A binder for this site on the DUF6303 family protein from Streptomyces had to cover an exposed β-sheet where aromatic side chains lie among charged and polar ones. Burying the rings is favorable, but stripping water from their neighbors is costly unless they find new partners. Every structure and every change in binding described here was predicted, not measured.

The target sequence: MATKFKAQVSRSTVTGCWRLYVVLFGVPASQWPECDLNPGPEVPSVQARSRALNALGYVFTDGAEWQWAEACSLPDDLDSPVCLFATAEVQEATG

The starting design, a 64-residue minibinder: SRFIFFRLAKEFLEKLSPDELDDLAENLEEIIEEAKEDGNEDFIRIIDTNISLLPFAIRQNKDR

Modelled complex:
Amino acid sequence: MATKFKAQVSRSTVTGCWRLYVVLFGVPASQWPECDLNPGPEVPSVQARSRALNALGYVFTDGAEWQWAEACSLPDDLDSPVCLFATAEVQEATG
Amino acid sequence: SRFIFFRLAKEFLEKLSPDELDDLAENLEEIIEEAKEDGNEDFIRIIDTNISLLPFAIRQNKDR
Repeated sequence: MATKFKAQVSRSTVTGCWRLYVVLFGVPASQWPECDLNPGPEVPSVQARSRALNALGYVFTDGAEWQWAEACSLPDDLDSPVCLFATAEVQEATG
Repeated sequence: SRFIFFRLAKEFLEKLSPDELDDLAENLEEIIEEAKEDGNEDFIRIIDTNISLLPFAIRQNKDR
């Protein structure tokens, strides 16, 4: 009966820094657990993402993998630069 | 491509009020289950395709 959450990795359009956060539906984003990663532009390594997730008190669910997606940096502009982000299914670490 | 899906999802999300967007973000999985029960297949498909997009958009908006 473990509650499942989504963790995401994305890069700030303001600072250029990558960060990992755990999405808590029903909670303002300012309160989502979050950890800074590398200052960019390089995509954070698999190990860096895993360490950040564990530092926040979460672990991957069985068989979870990072699922990468893209979005236009300006949602109304298909010519705008692409933002990459990833999502994975996670759960709170036990004990 | 993913760009086409984002534009379609954007058109759908633009029809939602700010309160409905907050409800969607706060209750996404429950809303999907209710849509499945109501048989709204087009809405379910758009949300399933873009389930990660909404939290991402919210987080990016926090930077502003």

The binder's helix 3 lay across the sheet, helix 2 ran beside the loop containing target F25, and helix 1 reached toward target A71 and L78. All substitutions were in the binder, and each mutant was built on and compared with the current lead, initially the starting design.

R2H+E14D was expected to make little difference. Neither side chain at position 2 held a steady contact. In helix 1, E14 had sat near the like charge of target D76, whereas D14 touched target P75. The starting design stayed.

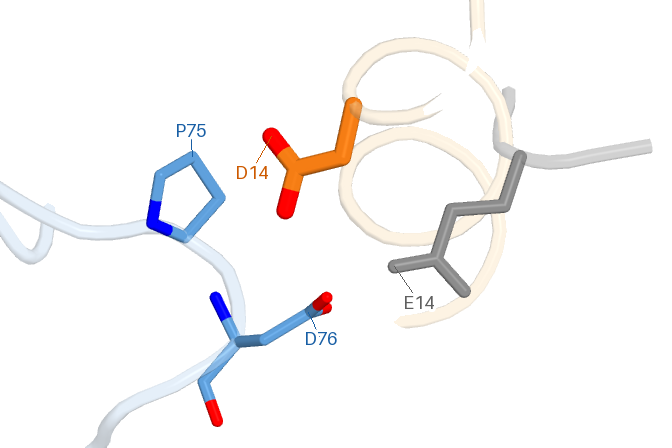
E14D near target P75 and D76, with the old binder laid onto the new pose; old side chains are gray, new ones orange and target residues blue. Dashes in these pictures mark polar contacts in a single prediction; only those that persist from model to model count as bonds in the text.

K10S+S52N+R59M also left predicted binding about level and was not kept. S10 leaned on target P75, and N52 repeated the serine's contacts. In helix 3, M59 gave up a salt bridge to target E34 but escaped repulsion from target R19 and lay against target Y21 and W32, so gains and losses may have cancelled.

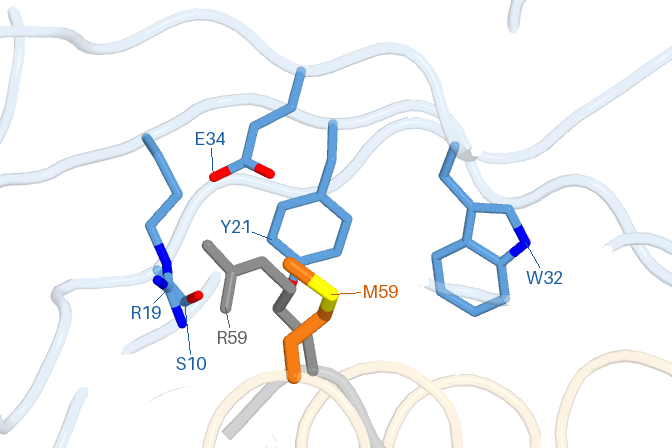
R59M with target R19, Y21, W32 and E34.

K10D+S52N+P55I was expected to help greatly, and became the current lead. D10 rested against target P75, and N52 added a hydrogen bond to target K6. I55 kept the proline's contacts with target V23 and F25, exchanging W32 for K6 and Q8. Isoleucine offers more hydrophobic surface and restores a backbone NH to helix 3, a plausible benefit, although no mutant isolated it.

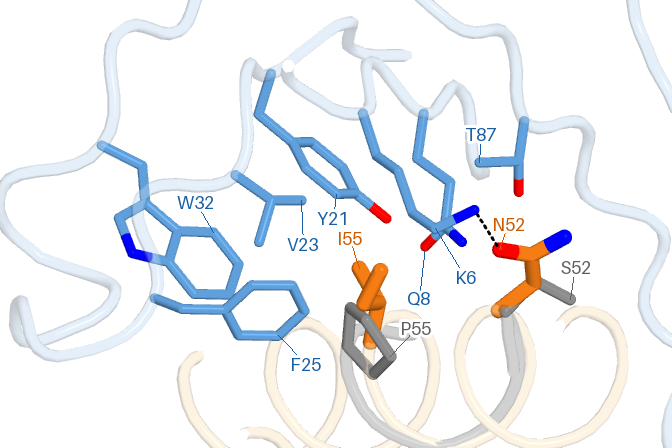
P55I and S52N with target K6, Q8, V23, F25 and T87.

D10E+Q60L was expected to hurt and was dropped. E10 still met target P75, but L60, against target T13, could not replace the glutamine's hydrogen bond to target R19, a possible source of the loss.

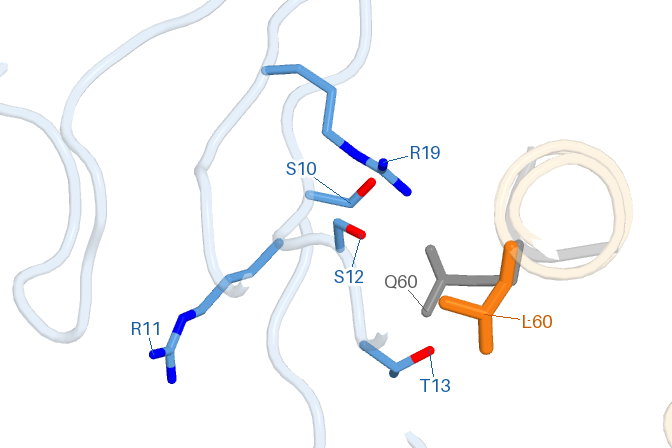
Q60L beside target T13 and R19.

With E14K+K62L, the prediction improved, and this mutant became the current lead. K14 had no steady contact, though it removed negative charge from a helix facing target D76. L62 kept a nonpolar contact with target A29 while leaving S30. Binder F3 and F6 also settled against target C72, A71 and P75; which substitution mattered was unresolved.

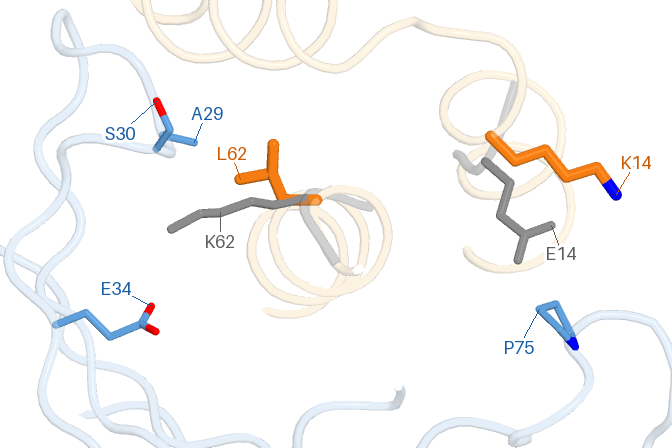
K62L and E14K with target A29, S30 and P75.

A25G+L28Q was expected to hurt badly. In helix 2, A25 had touched target A29 and W32, and L28 had leaned on target F25; their replacements only grazed the target. Lost hydrophobic cover and glycine's poor helix propensity could both have contributed. The lead stood.

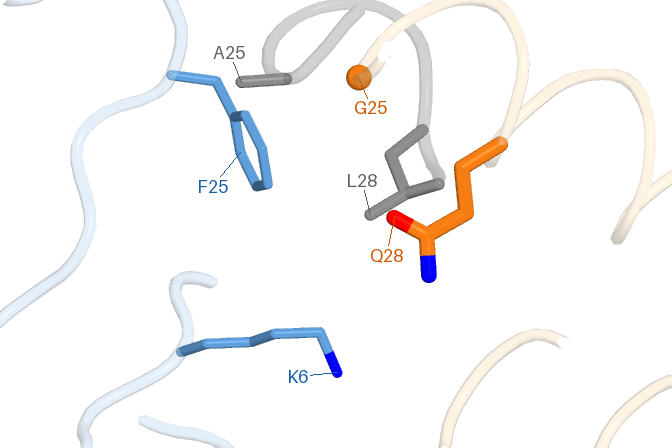
A25G and L28Q near target K6 and F25, with the old binder laid onto the new pose.

E29A+I51E+L53K brought another large predicted loss and was discarded. A29 still touched target F25, but E51 abandoned that ring for a salt bridge with target K6, and K53 placed a charged side chain against target F85. Helix 1 lost contacts too. The salt bridge apparently could not repay these costs.

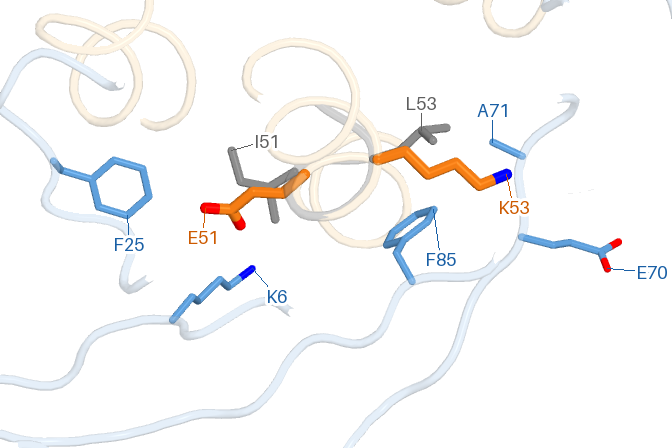
L53K and I51E with target K6, F25 and F85.

L53W+R59F was expected to hurt, and the lead remained. W53 stayed on target F85, while F59 lay against target R19, Y21, W32 and E34 without the arginine's salt bridge. Binder F3 and F6 lost contacts, suggesting that the bulkier rings disturbed the fit elsewhere.

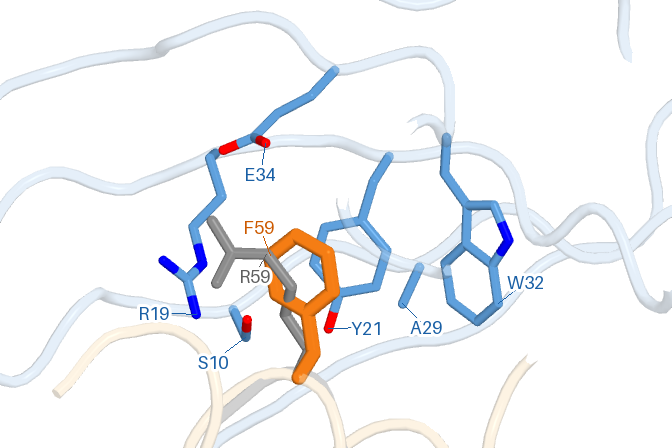
R59F among target R19, Y21, W32 and E34.

Predicted binding also fell with Q60W+D63W, which was set aside. Near the end of helix 3, Q60 had hydrogen-bonded to target R19 and the R11 backbone, and D63 had made a salt bridge with that same R19. Both tryptophans found surface to cover, but probably left these polar groups poorly satisfied.

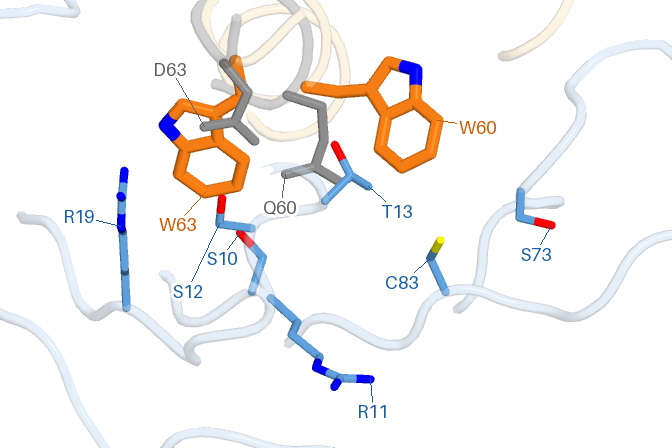
D63W and Q60W with target S12, T13, R19 and C83.

F6Y+N52Q+L53F was expected to hurt severely and was not retained. Y6 preserved the phenylalanine's contacts, and F53 reached target A69 as well as F85. The longer Q52 hydrogen-bonded to target T87 instead of K6. That exchange or crowding might have mattered, but the contacts did not explain so large a loss.

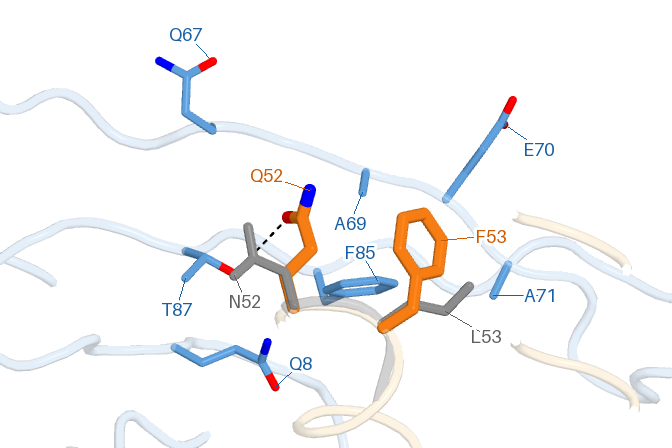
N52Q and L53F with target Q8, A69, F85 and T87.

E26F+L62R weakened predicted binding sharply, leaving the lead in place. E26 had followed the target loop along G26, V27 and P28, whereas F26 met only G26. R62 touched target A29 and S30, as the earlier lysine had, restoring a positive charge that may have suited this spot less than leucine.

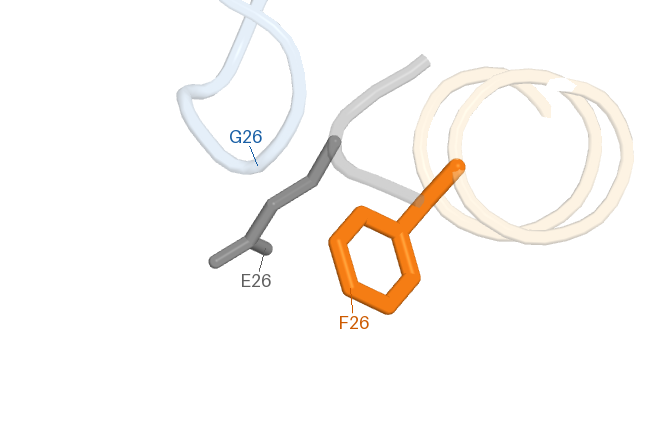
E26F beside target G26, with the old binder laid onto the new pose.

R59Q+D63E was expected to hurt and went no further. Q59 lay on target Y21 and W32, offering the rings a polar amide while forfeiting the salt bridge to target E34. E63 kept its pairing with target R19, but binder Q60 lost its hydrogen bond there, hinting that side-chain length mattered in this network.

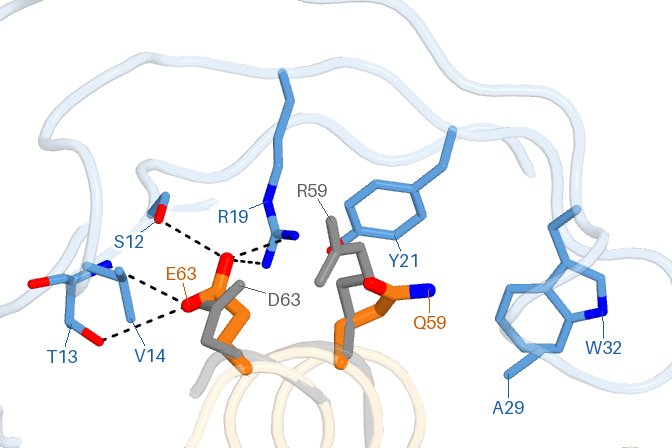
D63E and R59Q with target S12, R19, Y21 and W32.

D22E+L53A+Q60E likewise lowered predicted binding and was dropped. In helix 2, D22 had hydrogen-bonded to target S30 and the backbone of A29 and S30; the longer E22 kept only the bond to A29. A53 scarcely reached target F85. E60 gained a salt bridge to target R19, apparently too little compensation.

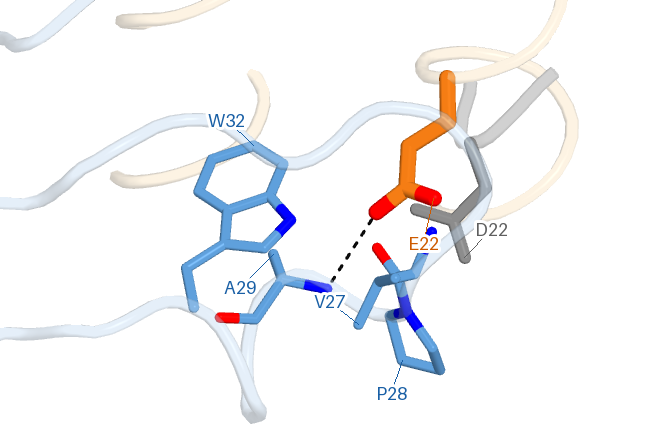
D22E near target P28 and A29, with the old binder laid onto the new pose.

F3L+F56M was expected to hurt considerably, so the lead held. L3 kept target L78 but lost C72. F56 had spanned target S10, A71 and F85, and of these M56 retained only F85. Both replacements were hydrophobic, suggesting that a ring's breadth mattered at one or both positions.

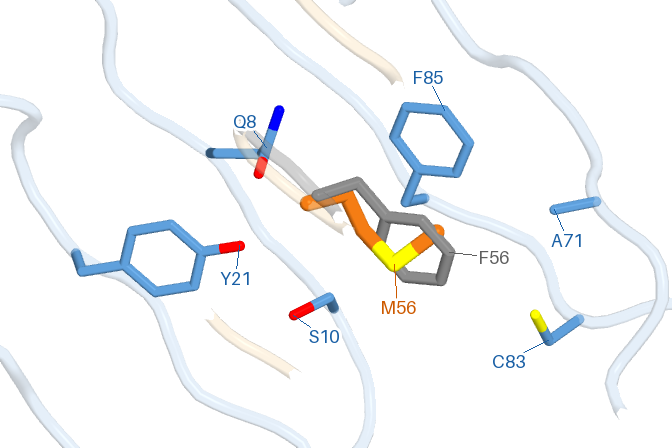
F56M with target S10, A71 and F85.

For R2K+R7K, no appreciable change was expected, and the lead stayed. K7 lay against target P75 and D76 as the arginine had. K2 lost the salt bridge and backbone hydrogen bond to target E70, which therefore seemed dispensable.

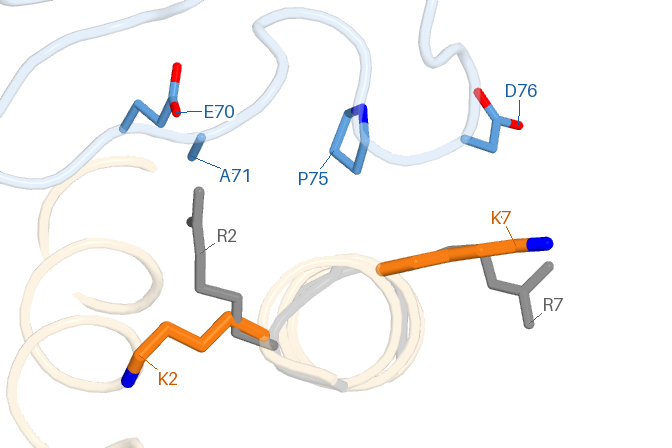
R7K and R2K with target E70, P75 and D76.

D10E+L53I+F56K was expected to hurt greatly and was discarded. E10 and I53 kept their predecessors' partners, but K56 lost target A71 and its backbone hydrogen bond to target Q8. The binder shifted, and its F3 and F6 lost contacts. A charge in place of the central ring was a likely cause, though not tested alone.

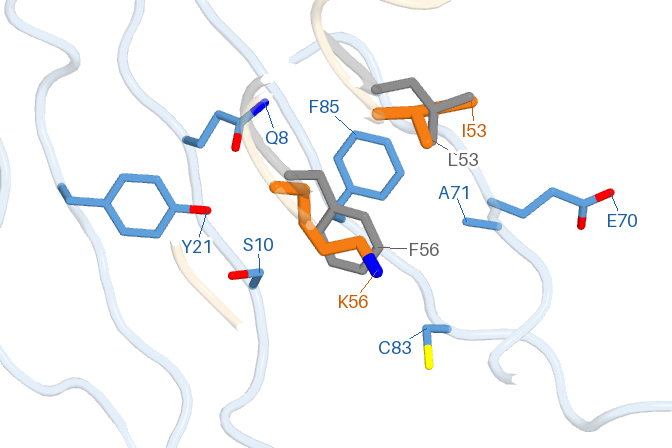
F56K and L53I with target Q8, S10, A71 and F85.

N40E+R59M was expected to help, and became the current lead. Position 40, in a loop, had no steady contact before or after. M59 again exchanged the mixed electrostatics of target R19 and E34 for nonpolar contact with Y21 and W32. A flexible hydrophobic chain may fit here better than phenylalanine or glutamine. However, R59M had appeared in a neutral mutant earlier, so the background or N40E may have mattered.

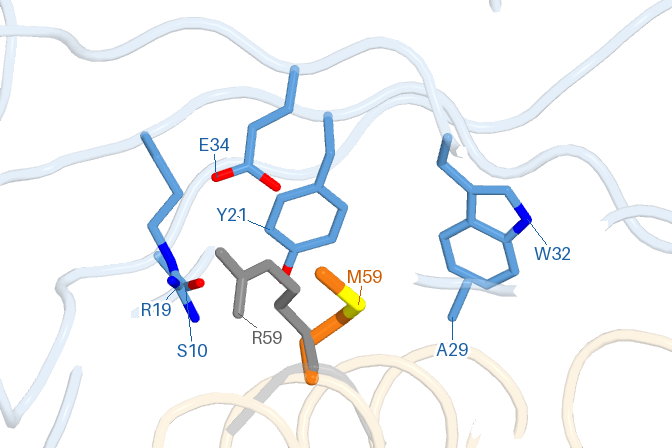
R59M beside target R19, Y21, W32 and E34.

L53N+Q60A+L62G was expected to hurt heavily and was not kept. N53 hardly reached target F85, A60 lost the hydrogen bond to target R19 while its backbone bonded to T13, and G62 left target A29 altogether. Helix 3 thus offered less surface and was probably less stable.

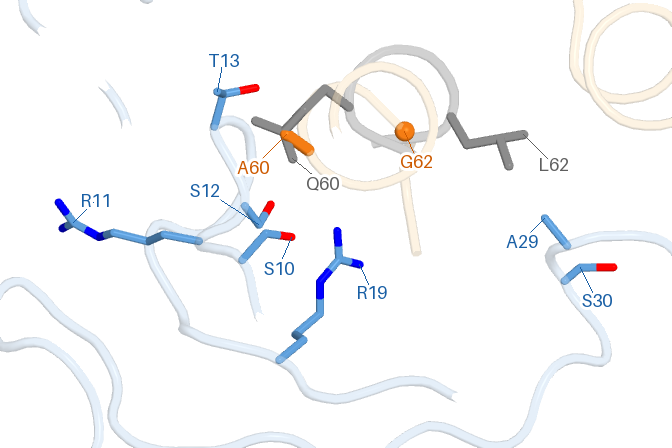
Q60A and L62G with target T13, R19 and A29.

The best design overall carried K10D+E14K+N40E+S52N+P55I+R59M+K62L. It was predicted to bind far better than the start, with a confidently modelled interface.

Its sequence: SRFIFFRLADEFLKKLSPDELDDLAENLEEIIEEAKEDGEEDFIRIIDTNINLLIFAIMQNLDR

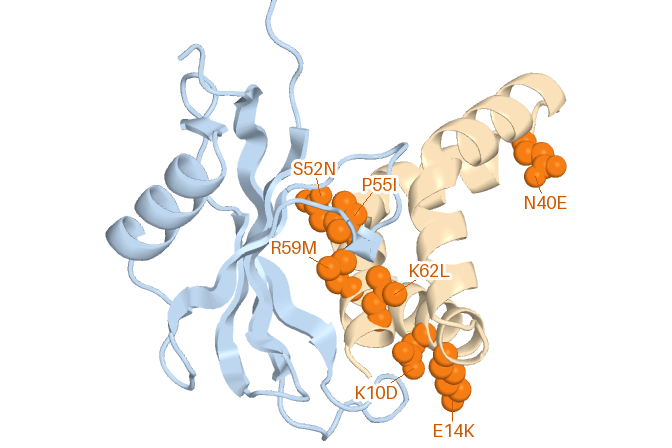
The final complex, with the target pale blue, the binder pale orange and side chains that differ from the start as orange spheres.

Although substitutions always came in groups, the predictions favored a hydrophobic face fitted to the target's rings: binder L28, I51 and I55 against target F25, L53 and F56 against target F85, and M59 against target Y21 and W32. Small A25 and nonpolar L62 covered target A29, while aromatic F3 and F6 held helix 1 against target C72, L78, A71 and P75.

Around that face, they favored polar side chains of the appropriate length: binder N52 for target K6, D22 for target A29 and S30, and Q60 and D63 for target R19, with E26 along the neighboring G26 loop. They disfavored mutants that put charges at 51, 53 or 56, added bulky rings at 26, 53, 59, 60 or 63, or introduced glycine into the contacting helices.